Scientist: The target is a DinB-like domain-containing protein from Paenibacillus.

Target sequence: MKAVNRVQKNSLIASFHEWHDWIRRWSMQQNAPWDQPIAEGKWTAREMVCHMMRWDRYFWEGAISIIASGEKEQIQIQHLDYDLFNEAAREYARKISTEELMQETLKYRELIIRSLYELVDEDWSYPYKGLDGNPFTLQSYVEDFIWHDRHHMKQLESMQQLEA

Starting minibinder sequence: MSLVEVSELVAEFFRSLDENPAKEEELAKKLAEAKSDEERFEVMLSFLKDFARETLGSSDDIDEENFRKIFEGGHFPRLQAFLWDARAEPQ

Computed backbone of the complex, before any changes:
């Protein structure tokens, strides 16, 4: 296991911030295509953005806020059935307005970023353990989310070139 | 390998894909060609074993049951996205 230094930490947080700034700008475009599928047979942009937000909310509420409060042994994340998690995100997307979705999307990402700056470097390589025994580190979580962010940003960008 | 050790190996494998786009494309293609989640599990396990042989000298210590726990419900949105993309084929 390789320890994260201060330069790596700051670089990772900067990359993690990309989604926040990108989706804000995407949402401000004229006639943002919220209800268009991102590709044939796939979710709409609204559903995808909600999915991204629900991941952030999940980790904020169940892990990051708890770690930031000093309660490392009380992390509440647990086994996720990916299909059930995704369907709950899609259902939530139908219940809230675009404005509420964007407020939550930016809120949870901002809360996480503030906490990540404040956590000590050693916390970034610590093997936190969820209720189901599945481990994660802050480094691997941030790296995974950065990839996930970029993957779906490409899909959101490309959808506007479809003949759907 | 313990669950922690397998989880870290998976994270290291994903890091290796960031520097090897051809391998990531190969993985995505094989996952899309698979016809079930069980076949997708085997594809992922095979790639993880190759990575372990390249970096650790052996794949013999990978605990498949622990990897299955990670595959089925861990905290890896990247893994979820690989599977979601693979299932994107029209019905």

Colleague: Every structure and binding outcome here is computed rather than measured.

Scientist: The first step is R78K. Binder R78, in helix 5, lies against target W147 and hydrogen-bonds to D144 through its own backbone. Would lysine help or hurt the interaction?

Colleague: Neither, really, in the prediction, so the parent sequence, our best so far, stays unchanged. K78 keeps both contacts, suggesting that another long, positive side chain can do the same job.

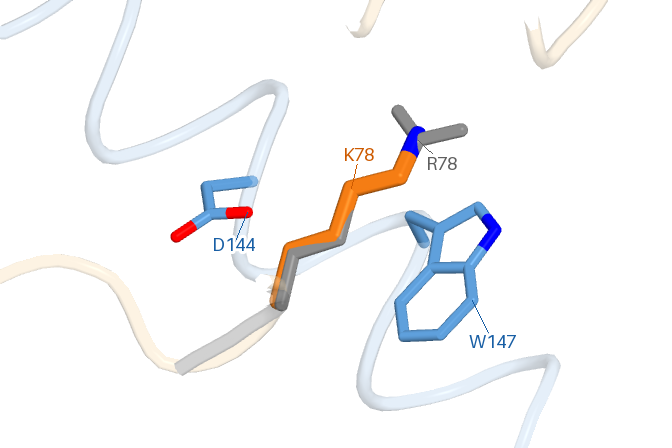
Binder mutation R78K beside target D144 and W147, with the old side chain gray, the new one orange and target residues blue. Dashes in these pictures mark polar contacts in a single prediction; the text follows the consensus of the predictions, so the two can differ.

Scientist: Does R78H, replacing that same arginine beside target D144 and W147, lose or gain affinity?

Colleague: It loses a great deal of predicted affinity, so R78 stays. The variant has no reliable pose, which leaves no contacts to explain the loss. Histidine is shorter and mostly uncharged, and may be a poor partner for the acidic target D144.

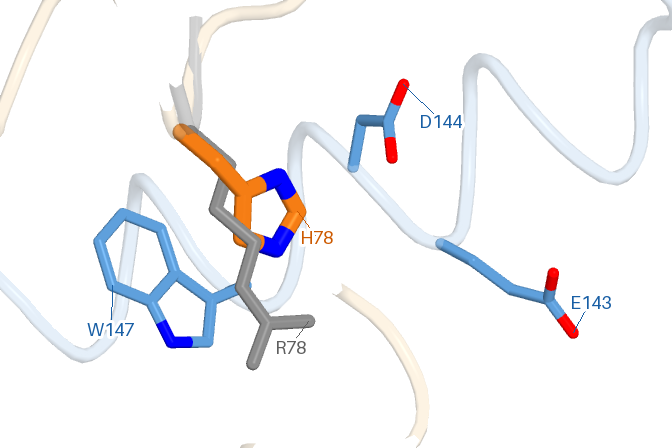
Binder mutation R78H with target E143, D144 and W147.

Scientist: Binder R87, also in helix 5, forms a salt bridge with target D83. Would R87K make the binder better?

Colleague: Probably not; predicted binding looks unchanged, and we keep R87. Lysine forms the same salt bridge, so either positive residue seems to suit this spot.

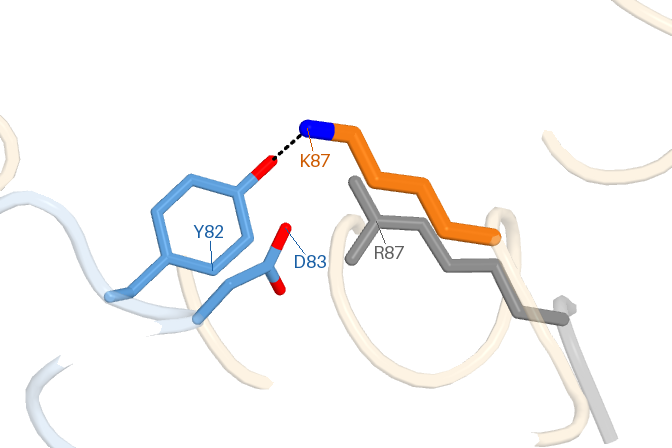
Binder mutation R87K with target Y82 and D83.

Scientist: Binder A81, in helix 5, touches target W147. Would A81W help or hurt?

Colleague: It is predicted to help greatly, and A81W joins the parent sequence. The tryptophan reaches target H148, H151 and H152 as well as W147. Its broad ring probably covers surface that alanine's methyl group cannot. The pose also shifts: binder H75 gains contacts with target D132 and F136, while binder F76 leaves target D144.

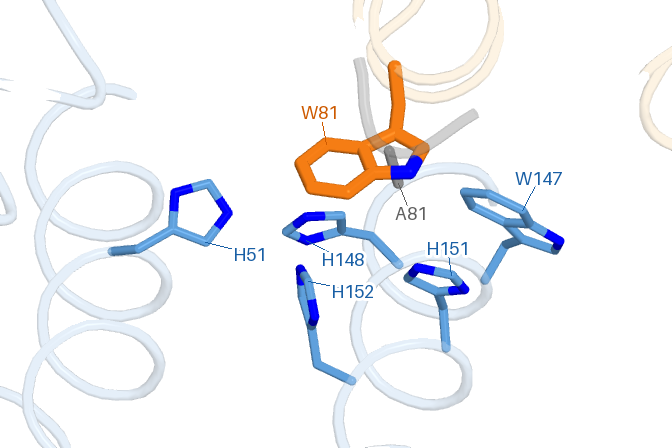
Binder mutation A81W with target W147, H148, H151 and H152.

Scientist: In helix 1, binder L3 rests on target P135. Does L3E lose or gain affinity relative to the parent sequence?

Colleague: It loses predicted affinity, so L3 stays. Glutamate only grazes target N134 and P135. The nonpolar proline ring probably suits a hydrophobic neighbour better than a charged one.

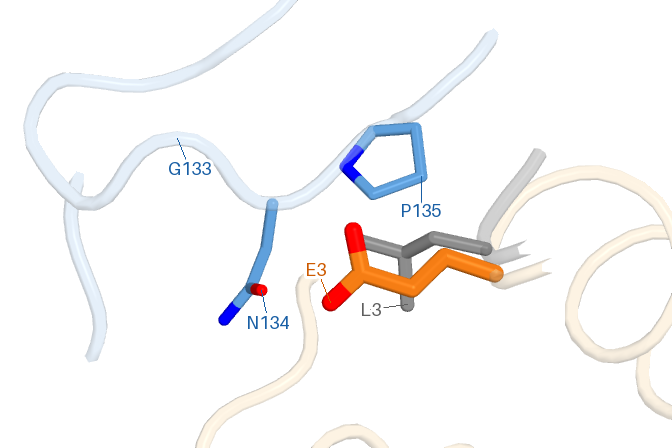
Binder mutation L3E with target G133, N134 and P135.

Scientist: Binder G74 sits in the loop before helix 5, just brushing target N134. Would G74N make the binder better?

Colleague: Probably not; the prediction is worse, and G74 stays. Asparagine hydrogen-bonds to target Y58, Y82 and the backbone of Q78, but binder G73 loses its backbone hydrogen bond to target N134, and binder H75 leaves target I77. Rearranging the loop may cost more than the new bonds return.

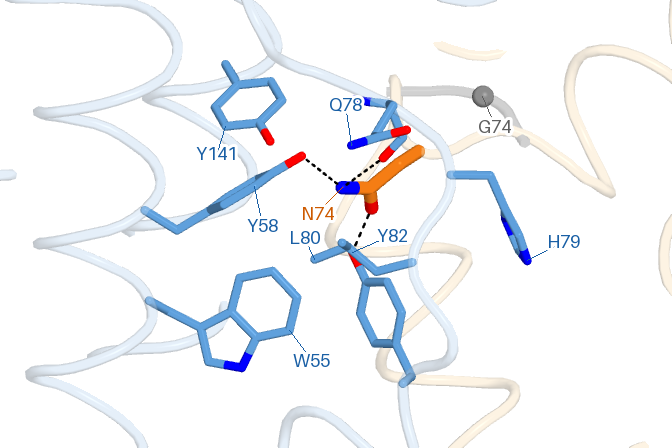
Binder mutation G74N, with the old binder laid onto the new pose, near target Y58, Q78 and Y82.

Scientist: Binder W81 lies against target W147, H148, H151 and H152. Would W81S help or hurt?

Colleague: It hurts badly in the prediction, so we keep W81. Serine touches only target W147, as alanine does, and the pose shifts again. Both small residues fare far worse than tryptophan, which suggests that this site needs bulk.

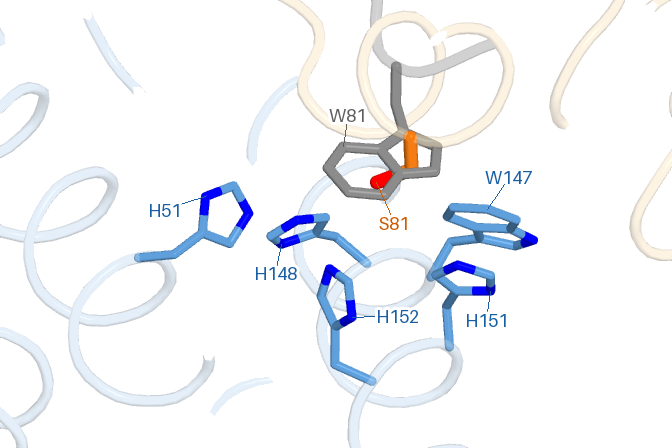
Binder mutation W81S with target W147, H148, H151 and H152.

Scientist: Next door, binder F82 also leans on target W147. Does F82A lose or gain affinity?

Colleague: Neither gain nor loss is predicted, and F82 stays. Alanine makes no lasting contact with the target, while binder W81 picks up target W55, Y82 and F145. Either the phenylalanine contributes little, or its neighbour makes up the difference.

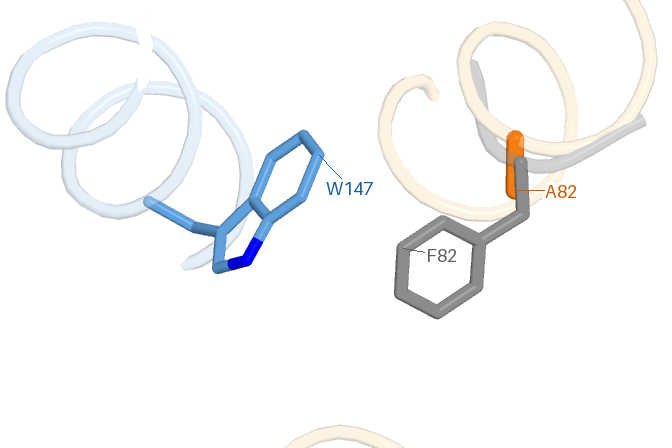
Binder mutation F82A with target W147.

Scientist: Binder E24, in helix 2, hydrogen-bonds to target W147. Would E24M make the binder better?

Colleague: Probably not; predicted binding looks far worse, so E24 stays. Methionine lies against target W147, but the hydrogen bond is gone. Tryptophan has a ring NH that can donate to a carboxylate, and nonpolar contact seems a poor substitute for that pairing here.

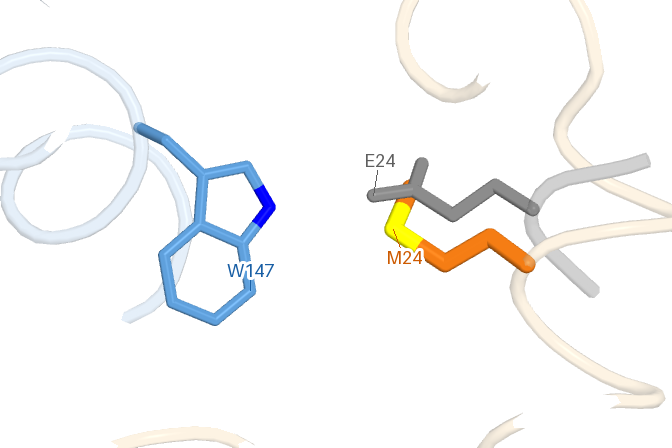
Binder mutation E24M with target W147.

Scientist: Binder R15, in helix 1, lies along target E143 and forms a salt bridge with it. Would R15N help or hurt?

Colleague: It is predicted to hurt a great deal, and we keep R15. Asparagine hydrogen-bonds to target E143, but loses both the salt bridge and the packing. Arginine's charge and reach probably matter, though this mutation cannot separate them.

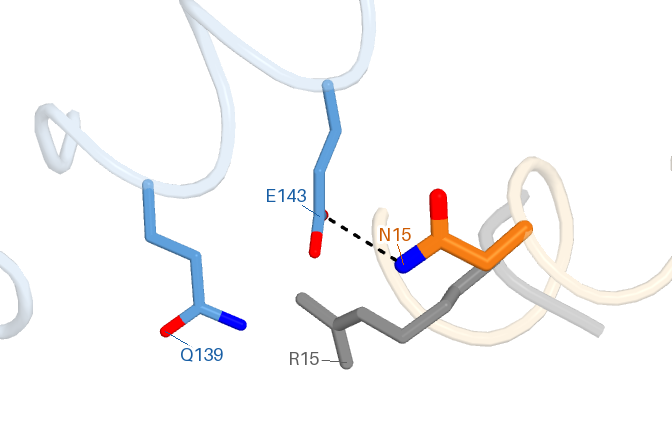
Binder mutation R15N with target Q139 and E143.

Scientist: In helix 5, binder F82 touches target W147, while binder A88 has no regular partner. Does F82M+A88H lose or gain affinity?

Colleague: It gains predicted affinity, and both mutations enter the parent sequence. M82 keeps the contact with target W147, and H88 adds a hydrogen bond to target D83. Elsewhere, binder E8 gains a hydrogen bond to the backbone of target M1, and binder W81 reaches target W55 and Y82. The bond from H88 is a plausible contributor, but the mutations arrive together, so neither can take the credit alone.

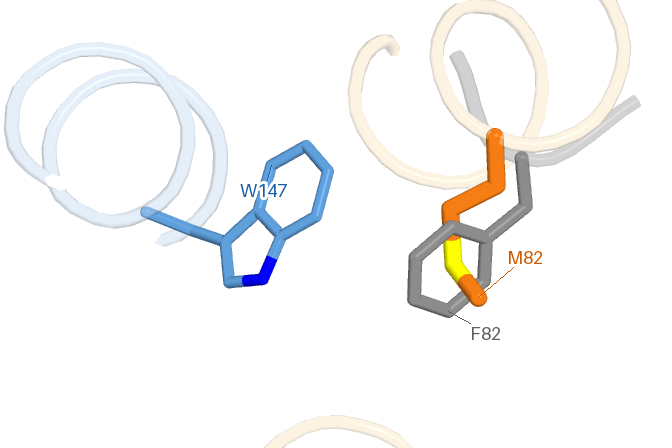
Binder mutation F82M with target W147.

Scientist: Binder E89, in the loop after helix 5, forms a salt bridge with target K42. Would E89G make the binder better?

Colleague: Probably not; the prediction looks unchanged, so E89 stays. Glycine gives up the salt bridge and hardly reaches target K42. A charge pair near a flexible chain end may be worth little, since water competes for both partners.

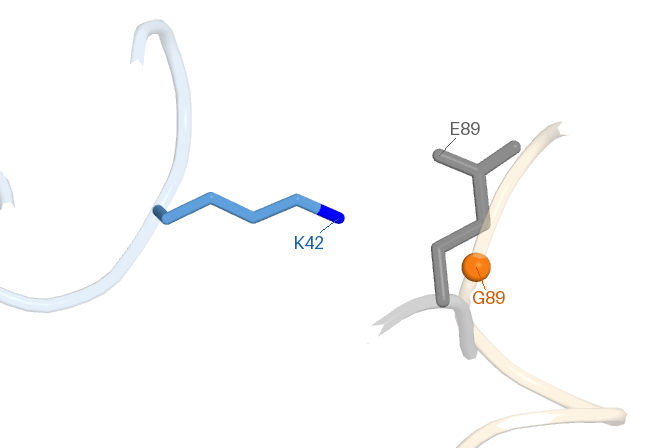
Binder mutation E89G with target K42.

Scientist: Binder E8, in helix 1, touches target M1 and hydrogen-bonds to its backbone. Would E8H help or hurt?

Colleague: Neither, really, by the prediction, and we keep E8. Histidine only skims target M1 and K2. The tip of the target chain may be too mobile to offer a useful anchor.

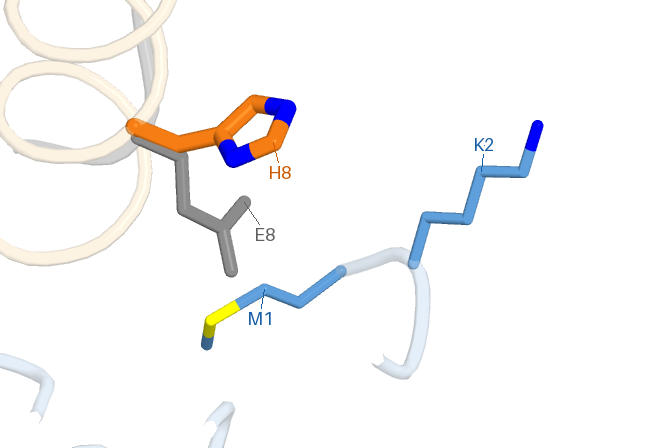
Binder mutation E8H with target M1 and K2.

Scientist: In the loop before helix 5, binder H75 touches target I77, Q78, N134 and F136, and hydrogen-bonds to D132. Does H75G lose or gain affinity?

Colleague: It gains predicted affinity, so H75G joins the parent sequence. Glycine makes only glancing contact with target P135, F136 and Y141, which does not explain the gain. However, the backbone of binder G74 now hydrogen-bonds to target D132, and binder W81 reaches target D144. A smaller, more flexible residue may let the loop and the helix after it settle better.

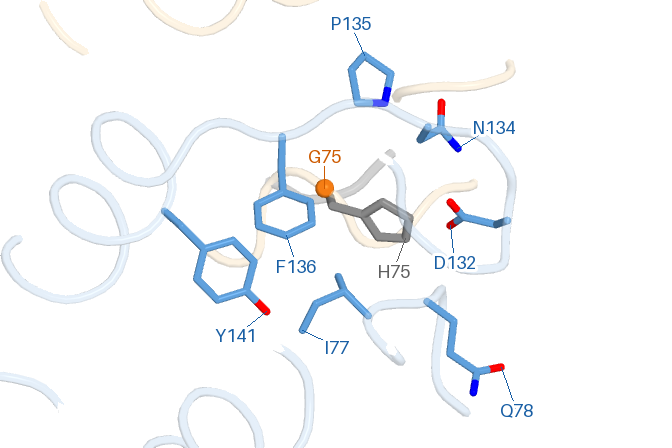
Binder mutation H75G with target I77, Q78, D132, N134, P135, F136 and Y141.

Scientist: Binder G74 has that backbone bond to target D132, and binder W81 now contacts target W55, D144, F145, W147 and H148. Would G74S+W81F make the binder better?

Colleague: Probably not; predicted binding looks about the same, and neither mutation is carried forward. Serine keeps the backbone bond, adds hydrogen bonds to target D132 and Y141, and touches target I77 and Q78. Phenylalanine retains target W55, W147 and H148 but loses D144 and F145. The smaller ring may be enough, or gains in the loop may offset a loss; this step cannot tell us which.

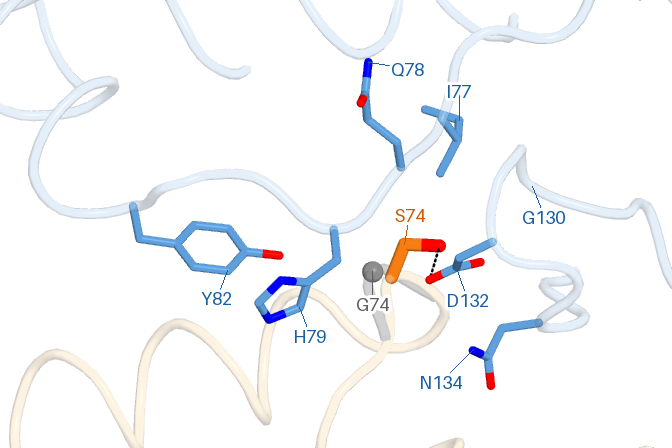
Binder mutation G74S with target I77, Q78 and D132.

Scientist: Binder R78 now lies against both target D144 and W147, still with its backbone bond to D144. Would R78L help or hurt?

Colleague: It is predicted to hurt, so R78 stays. Leucine keeps those contacts, although binder W81 loses touch with target W147. With lysine tolerated in an earlier parent sequence, and histidine and leucine both worse, the likely preference is for a long, positive side chain near the acidic target D144.

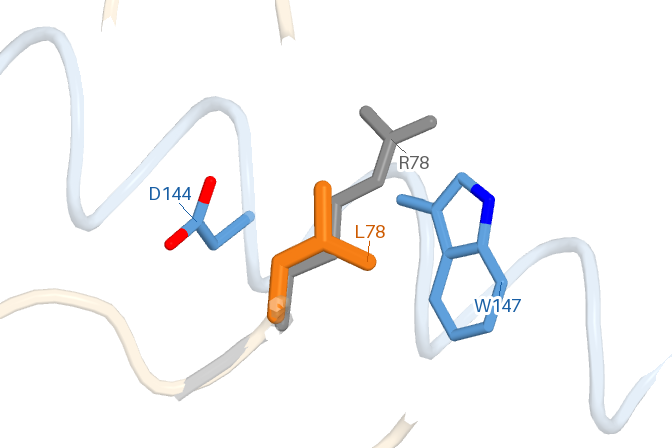
Binder mutation R78L with target D144 and W147.

Scientist: Which design comes out best overall?

Colleague: The one carrying A81W+F82M+A88H+H75G. It is predicted to bind far better than the starting design, and its interface is modelled with confidence.

Final sequence: MSLVEVSELVAEFFRSLDENPAKEEELAKKLAEAKSDEERFEVMLSFLKDFARETLGSSDDIDEENFRKIFEGGGFPRLQWMLWDARHEPQ

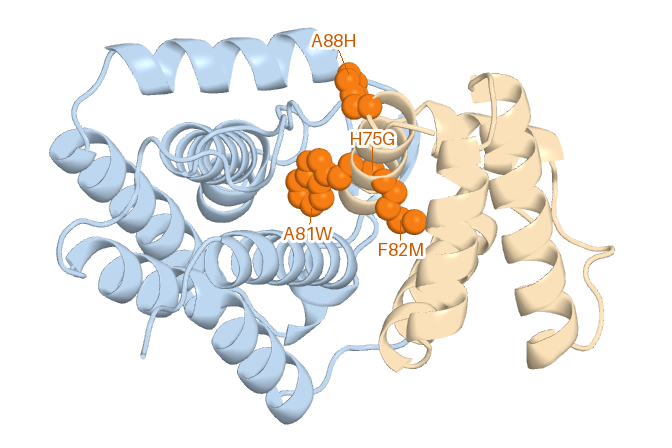
The whole final complex, with the target pale blue, the binder pale orange and the side chains that differ from the start as orange spheres.

Scientist: So what does this target want from a binder?

Colleague: The predictions favor an interface built on binder helix 5, with a large aromatic residue at position 81. Tryptophan there covers target W55, D144, F145, W147 and H148. Around it, they favor binder R15 for its salt bridge to target E143, binder E24 for its hydrogen bond to target W147, and arginine or lysine at binder position 78.

Further out, they favor a hydrophobic residue at binder position 3 against target P135, glycine at binder position 75, and binder M82 and H88 taken together. They are more tolerant at binder positions 8 and 89, and accept alanine at 82 or lysine at 87.

The binder changes they disfavor are a small residue at 81, asparagine at 15, methionine at 24, histidine or leucine at 78, and glutamate at 3. They also disfavor asparagine at 74 despite its extra hydrogen bonds, so in that loop the fit of the backbone seems to matter more than added side-chain contacts.